# Shaping an antibody interface on a DjlA N-terminal domain protein

The target was a co-chaperone DjlA N-terminal domain-containing protein from Bacillota, possibly a single domain of it, and the binder was an antibody Fv. Every structure, and every gain, loss or tie in binding, was computed rather than measured.

Target sequence: MFLNMLNERESKDFLELALIAMNINGIIKESEKAVFQTYKMETGLQDYELVGKDYNQLVTVFQASTKKVKKAIIIELAGVLDADEEVDENERKWIEKLGIDWGFRNTEIRKMVRWVEDFNDLLKEGYEYINNR

Starting design: VH: EVQLQESGPSLVKPSQTLSLTCSVTGDSVTSTYWSWIRKFPGNKLEYMGYIKKSGSAEYHPSLKSRISITRDTSKNQYYLQLNSVTTEDTATYYCARSGFEYWGQGTSVTVSS VL: DIVLTQSPATLSVTPGDSVSLSCRASQSVLIFLHWYQQKSHESPRLLIKYVSTRESGIPSRFSGSGSGTDFTLSINSVETEDFGMYFCQQSLEEPATFGGGTKLEIK

Structure prediction before any mutation:
């Protein structure tokens, strides 16, 4: 999707951050594992060994990244969290905190999450059309 | 405030089915993921599985042949069914909301002839 | 399955002592290691997520450290309310697994 906007370092750190996002509820869901594998393929990082950076380390290293890169990350993370159903309350609070920590306004973060949810709804409608006769 | 309460029998005979109910108040059983965890004698904890927002469930591989987790949205409850129990299933059973901040009080189940 | 080995099994201390509880994983769990407290006749209580992040309402005398395979829960100046069981849990790989627990008891 938008991971081509990230350089190699940003892509590695994104994979570390995505793993934290998938763990918000203490359960990594099968749909999220599938999306994570897509992230590895899209970034070309199939062989990258995750090192386990914490949330604060990752927030700090991305402060040097452009707003465009940070927005792409927020959109991608909302996508993995919405992989099987709507983003739940814990996941929503987490991604809002991330956006606030990067200096975004809450309304802007909510618009990006809404866009992801709407995009996935349109995809589901498209598949329903294809699978119905 | 979110509250969870387990209910069900305290004694089950071997080879029977253990059936437990988790009653949820202060939140909807469809709002997030809801889990079952058990603690054996000797303080060993085991994550058993969870039910998703969609109503489908995921299970610990060692249990998946005999476990079922379901829900009833009209009663705001979700359920554990464990078939073909043995004395090794004697444990305290907990329900928990995803994020594990909210747990039920636990219900003690003994499997004995 | 990832095995978490907690040591010691039992730790007898006097209120006011500072203690450390160990959790070792059979393979790296990165930072996906969490700590729970369970007092007698209570449900588990989440203390620390992701090695070192205290949950809301958890006293600052609790702290966590470590990485990869070796993790520590520290309690500075144990209070009488702290006695009970402590469990570590990993959430990196399915199935999620718990350690065998450390019992913190009054000397």
């Amino acid at each position: 999707m938008f991971l081509n906007m990230l350089n190699e370092r940003e892509s590695k750190d994104f994979l570390e951050l995505a793993l934290i996002a998938m763990n918000i509820n203490g359960i990594i869901k099968e749909s999220e594992k599938a999306v994570f594998q897509t992230y590895k393929m899209e970034t070309g990082l199939q062989d990258y060994e995750l090192v386990g950076k914490d949330y604060n380390q990752l927030v700090t290293v991305f402060q040097a990244s452009t707003k465009k890169v940070k927005k792409a990350i927020i959109i991608e993370l909302a996508g993995v969290l919405d992989a099987d159903e709507e983003v739940d309350e814990n996941e929503r609070k987490w991604i809002e905190k991330l956006g606030i920590d990067w200096g975004f306004r809450n309304t802007e973060i909510r618009k990006m999450v809404r866009w992801v949810e709407d995009f996935n709804d349109l995809l589901k409608e498209g598949y329903e059309y294809i699978n119905n006769r | 405030e979110v509250q969870l309460q387990e209910s069900g029998p305290s004694l089950v005979k071997p080879s029977q089915t253990l059936s437990l109910t988790c009653s949820v108040t202060g939140d909807s059983v469809t709002s997030t993921y809801w889990s079952w965890i058990r603690k054996f004698p000797g303080n060993k904890l085991e994550y058993m599985g969870y039910i998703k927002k969609s109503g489908s469930a995921e299970y610990h591989p060692s249990l998946k042949s005999r476990i079922s987790i379901t829900r009833d949205t009209s009663k705001n409850q979700y359920y554990l069914q464990l078939n073909s129990v043995t004395t090794e299933d004697t444990a305290t059973y907990y329900c928990a909301r995803s994020g594990f901040e909210y747990w039920g009080q636990g219900t003690s189940v003994t499997v004995s002839s | 399955d990832i095995v978490l080995t907690q040591s010691p099994a039992t730790l007898s201390v006097t209120p006011g002592d500072s203690v450390s509880l160990s959790c070792r994983a059979s393979q790296s769990v990165l930072i996906f290691l969490h700590w729970y407290q369970q007092k007698s006749h209570e449900s588990p209580r989440l203390l620390i997520k992701y090695v070192s992040t205290r949950e809301s309402g958890i006293p600052s005398r609790f702290s966590g450290s470590g990485s990869g395979t070796d993790f520590t829960l520290s309690i500075n100046s144990v209070e009488t309310e702290d006695f009970g069981m402590y469990f570590c849990q990993q959430s990196l790989e399915e199935p999620a697994t718990f350690g065998g627990g450390t019992k913190l008891e009054i000397k």

Numbering runs sequentially along each chain. In the starting model, light-chain L30, I31, F32 and L92 covered a largely nonpolar target patch that included L19, I20 and L50, while light-chain Y50 and S91 hydrogen-bonded to target N23. Heavy-chain Y47 and Y50 rested against target I27, and heavy-chain T32, Y33 and S98 hydrogen-bonded to target D88, K29 and N25, respectively. This design was the first baseline, the best so far against which each variant was compared.

## 1. Light-chain E94Q

With light-chain E94Q, predicted association with the target was favored over the baseline. In CDR-L3, E94 had held a negative charge close to target E30. Glutamine, similar in size but neutral, hydrogen-bonded to the backbone of target I28, so the gain probably came from trading repulsion for a polar contact. The swap was carried forward.

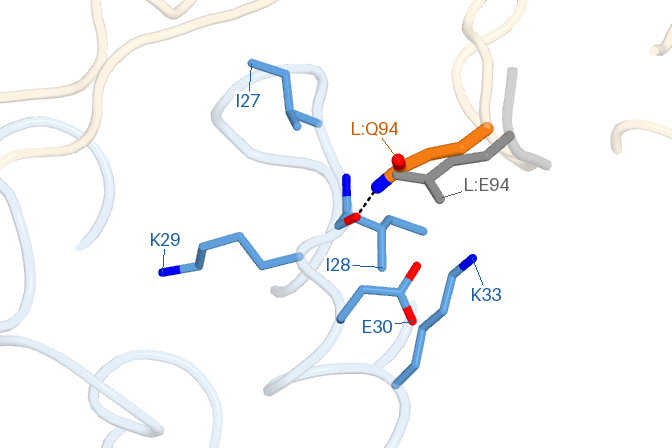
Light-chain E94Q near target I28 and E30, with the old side chain gray, the new one orange and target residues blue. Throughout, dashed lines are the polar contacts of just the one model drawn; the text goes by what most predictions agree on, which may be fewer bonds.

## 2. Heavy-chain G99S

The complex bearing heavy-chain G99S was predicted to be about as tight as the baseline. The CDR-H3 glycine had only grazed target N25. Serine lay against it and formed a backbone-to-backbone hydrogen bond, and heavy-chain T32 also bonded to N25. These additions brought no clear benefit, and the baseline stood.

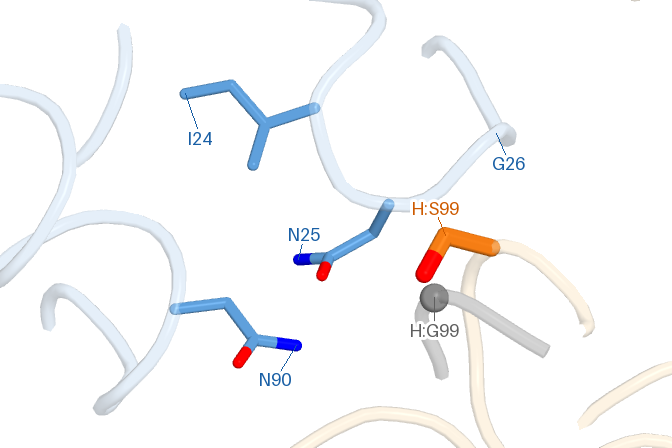
Heavy-chain G99S beside target I24, N25 and G26.

## 3. Light-chain L30T + L92S

Given light-chain L30T + L92S, the model expected diminished binding. L30 in CDR-L1 had covered target L50, V51 and G52, and L92 in CDR-L3 had leaned on target L19. Their smaller, polar replacements made only glancing contacts. Lost hydrophobic burial was the likely cost, though its division between the swaps was unknown. Both leucines stayed.

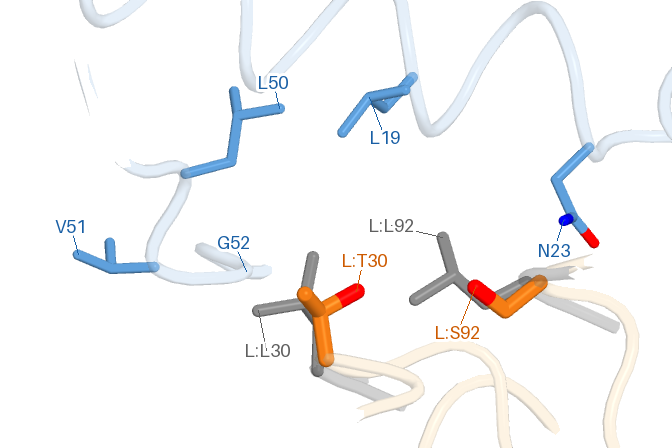
Light-chain L30T + L92S with target L19, L50, V51 and G52.

## 4. Heavy-chain S31P + G99P

When heavy-chain S31P + G99P was applied, predicted binding persisted essentially unchanged. Proline, which lacks a backbone NH, gave up the backbone hydrogen bond between CDR-H1 position 31 and target E89, while P99 settled against target N25. Heavy-chain T32, Y47 and R97 also lost contacts. The contacts did not readily explain the tie, and neither swap was kept.

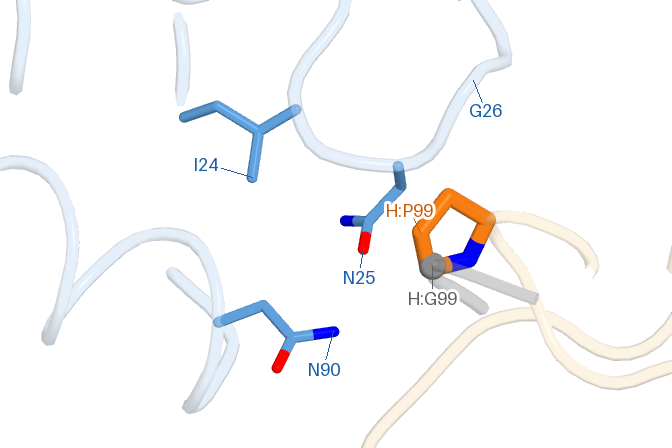
Heavy-chain G99P beside target I24, N25 and G26.

## 5. Light-chain F32E + Y50M

Following light-chain F32E + Y50M, the modelled complex showed severely impaired binding. F32 in CDR-L1 had spanned target L19, I20 and N23, and Y50 in CDR-L2 had hydrogen-bonded to the N23 backbone. In the new pose, methionine took over the phenylalanine's patch, E32 lay against target I28, and light-chain I31 lost target I20 and D54.

A new salt bridge from light-chain E93 to target K33 did not compensate. Putting a charge in place of a ring on a hydrophobic surface plausibly hurt, as might the lost hydrogen bond. The baseline was retained.

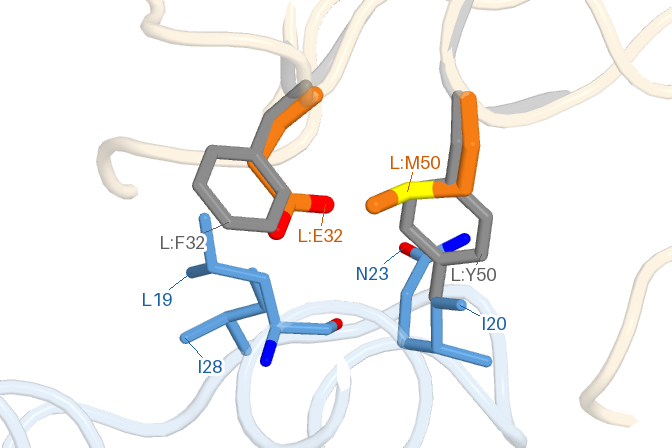
Light-chain F32E + Y50M with target L19, I20, N23 and I28, the old binder laid onto the new pose.

## 6. Heavy-chain S98D + light-chain L92K

For the binder carrying heavy-chain S98D + light-chain L92K, predicted association was strongly disfavored. In CDR-H3, S98 had hydrogen-bonded to target N25 and N90, while light-chain L92 had met target L19. The variant could not be placed reliably, leaving no new contacts to interpret. Burying either charge could have been costly, and both swaps were dropped.

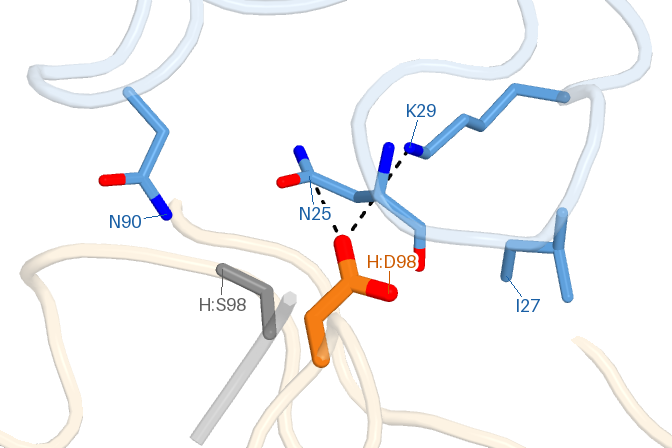
Heavy-chain S98D with target N25, I27, K29 and N90.

## 7. Heavy-chain K53R + light-chain Y50K

The complex with heavy-chain K53R + light-chain Y50K was predicted to be looser than the baseline. In CDR-H2, arginine preserved the lysine's contacts with target V87 and D88 and added a salt bridge to target E86. Light-chain K50, however, lost the bond to target N23 and merely brushed I20, while heavy-chain R97 and S98 lost hydrogen bonds too. These losses apparently outweighed the salt bridge, so the baseline remained.

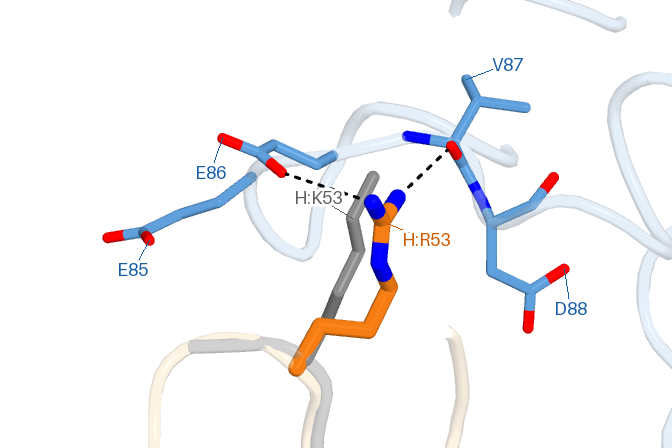
Heavy-chain K53R with target E85, E86, V87 and D88.

## 8. Heavy-chain R97H + G99S

Given heavy-chain R97H + G99S, the model expected largely unaltered binding. R97 in CDR-H3 had formed a salt bridge with target E89 and a hydrogen bond with N90. The shorter histidine scarcely reached N90, and S99 only skimmed target I24 and N25. The arginine's contacts therefore seemed dispensable here, but neither swap was adopted.

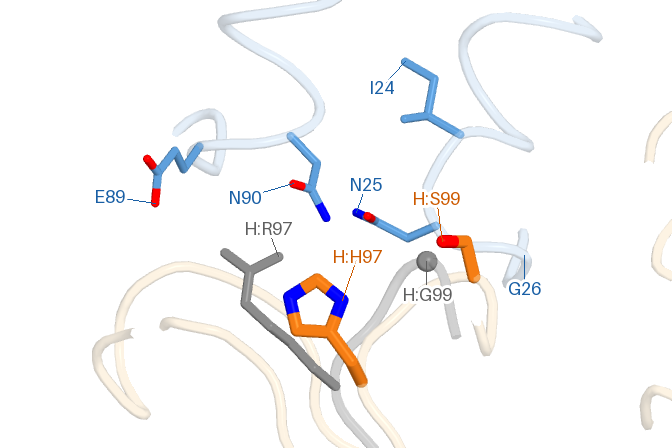
Heavy-chain R97H + G99S with target N25, E89 and N90.

## 9. Heavy-chain Y33I + G99S

When heavy-chain Y33I + G99S was applied, modelled binding strengthened. Y33 in CDR-H1 had hydrogen-bonded to target K29 and touched D88. Isoleucine instead nestled against target N25 and I27, while S99 and heavy-chain T32 bonded to N25 as in variant 2.

Since G99S alone had been neutral, the gain pointed to Y33I, possibly in cooperation with the serine. A compact aliphatic side chain likely suited the nonpolar I27. Both swaps entered the baseline.

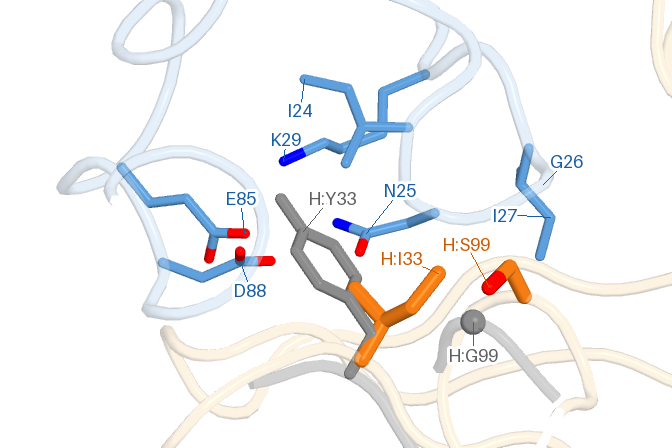
Heavy-chain Y33I + G99S with target N25, I27, K29 and D88.

## 10. Heavy-chain S98A + light-chain A96L

Following heavy-chain S98A + light-chain A96L, the complex showed improved predicted binding. Alanine surrendered the serine's hydrogen bond to target N90 and fitted against N25. In CDR-L3, A96 had made no consistent contact, whereas the longer leucine reached target I27.

Nearby, light-chain L30 and Y50 gained contacts, while heavy-chain S31 and T32 lost some. Fuller nonpolar enclosure of I27 was a plausible explanation, although neither swap was tried alone. Both were carried forward.

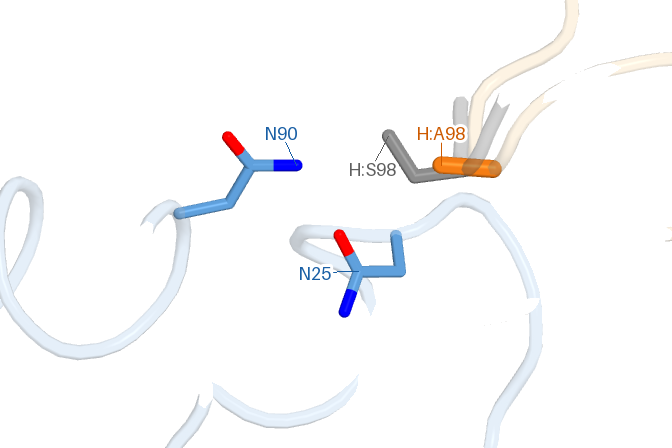
Heavy-chain S98A between target N25 and N90.

## 11. Heavy-chain I33L + A98Y

With heavy-chain I33L + A98Y, predicted association was disfavored relative to the baseline. Leucine kept the isoleucine's contacts with target N25 and I27. Tyrosine retained N25 and added a hydrogen bond to target N90, while light-chain Q94 lost touch with I27. The contacts did not clearly account for the decline, though the bulky ring may have crowded the site. The pair was set aside.

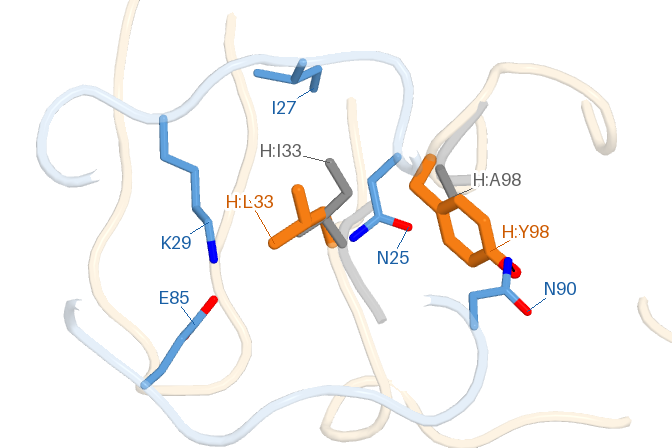
Heavy-chain I33L + A98Y with target N25, I27 and N90.

## 12. Heavy-chain Y50F

The complex bearing heavy-chain Y50F was likely no different from the baseline in predicted strength. Without its hydroxyl, this CDR-H2 ring still rested on target I27 and also touched K29. The ring thus appeared sufficient, and the baseline kept its tyrosine.

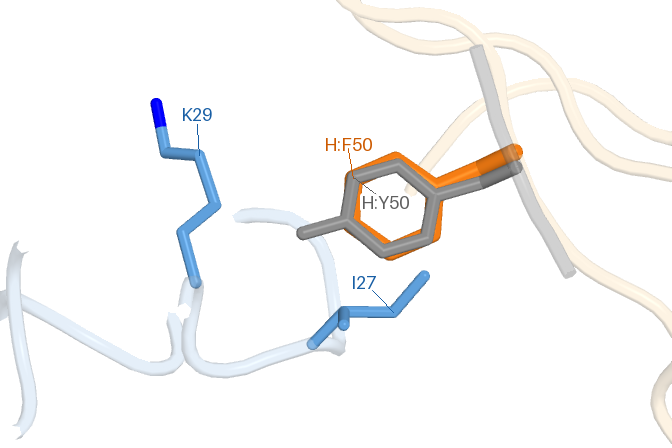
Heavy-chain Y50F with target I27 and K29.

## 13. Heavy-chain K53L + E58Y

Given heavy-chain K53L + E58Y, both in CDR-H2, the model expected weaker binding. Leucine lay against target E86 and D88 but lost the lysine's hydrogen bonds to E85 and V87. Y58 removed a like-charge pairing with target E30, yet found no stable contact. Heavy-chain I33 and Y47 also slipped off target I27. Losing a positive charge beside the acidic loop may have contributed, and the baseline held.

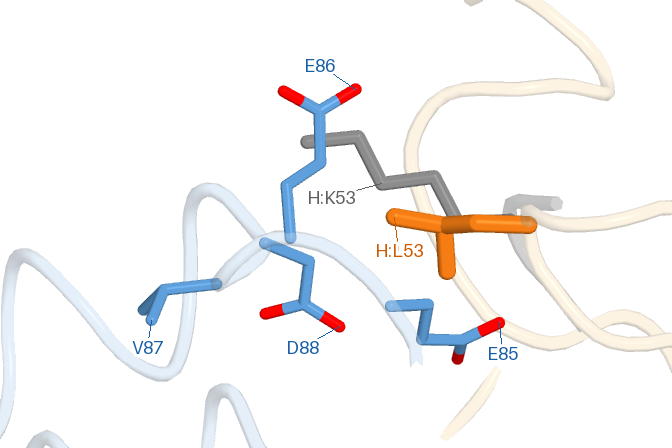
Heavy-chain K53L with target E85, E86, V87 and D88.

## 14. Heavy-chain I33L + light-chain I31L

When heavy-chain I33L + light-chain I31L was applied, predicted binding stayed about level. Heavy-chain L33 kept target I27 and exchanged N25 for K29. In CDR-L1, L31 kept target G52 and D54 but lost I20. These conservative swaps seemed tolerated, which cast suspicion on A98Y in variant 11 without proving it responsible. Neither was adopted.

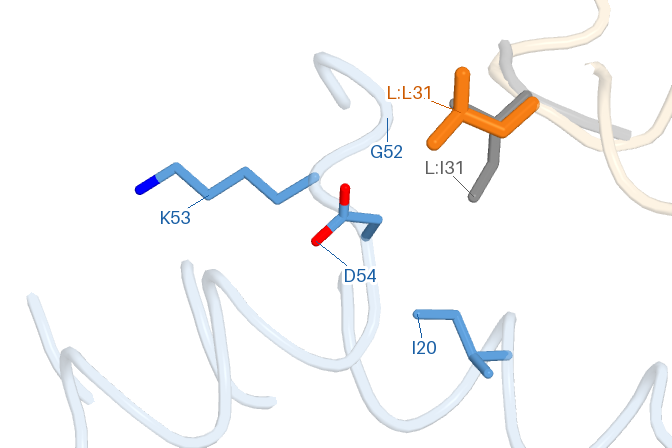
Light-chain I31L with target I20, G52 and D54.

## The final design

Variant 10 was the overall best, predicted to bind far better than the start. It carried heavy-chain Y33I + S98A + G99S and light-chain E94Q + A96L.

Final design: VH: EVQLQESGPSLVKPSQTLSLTCSVTGDSVTSTIWSWIRKFPGNKLEYMGYIKKSGSAEYHPSLKSRISITRDTSKNQYYLQLNSVTTEDTATYYCARASFEYWGQGTSVTVSS VL: DIVLTQSPATLSVTPGDSVSLSCRASQSVLIFLHWYQQKSHESPRLLIKYVSTRESGIPSRFSGSGSGTDFTLSINSVETEDFGMYFCQQSLEQPLTFGGGTKLEIK

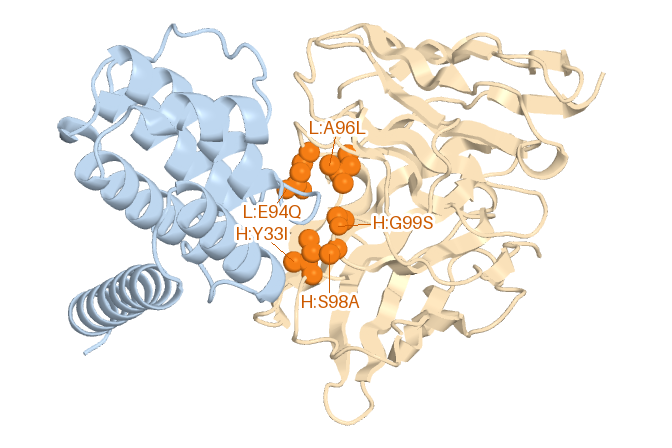
The whole final complex, with the target pale blue, the binder pale orange and side chains that differ from the start as orange spheres.

## What the target wants

The predictions favored nonpolar side chains around target I27: aliphatic ones at heavy-chain 33 and light-chain 96, alongside the rings of heavy-chain Y47, Y50 and F100. They also favored hydrophobic light-chain residues at 30, 31, 32 and 92 over the target patch around L19, I20 and L50, with light-chain Y50 and S91 hydrogen-bonding to target N23.

Elsewhere, the better models had a small residue at heavy-chain 98 beside target N25, neutral glutamine at light-chain 94 near target E30, and heavy-chain K52 and K53 facing the target's acidic D84–D88 loop.

Judging mostly from paired swaps, the predictions argued against polar or charged residues on the hydrophobic patch, replacing light-chain Y50, removing the charge at heavy-chain 53, and bulk or charge at heavy-chain 98. An extra hydrogen bond or salt bridge did not by itself ensure better predicted binding.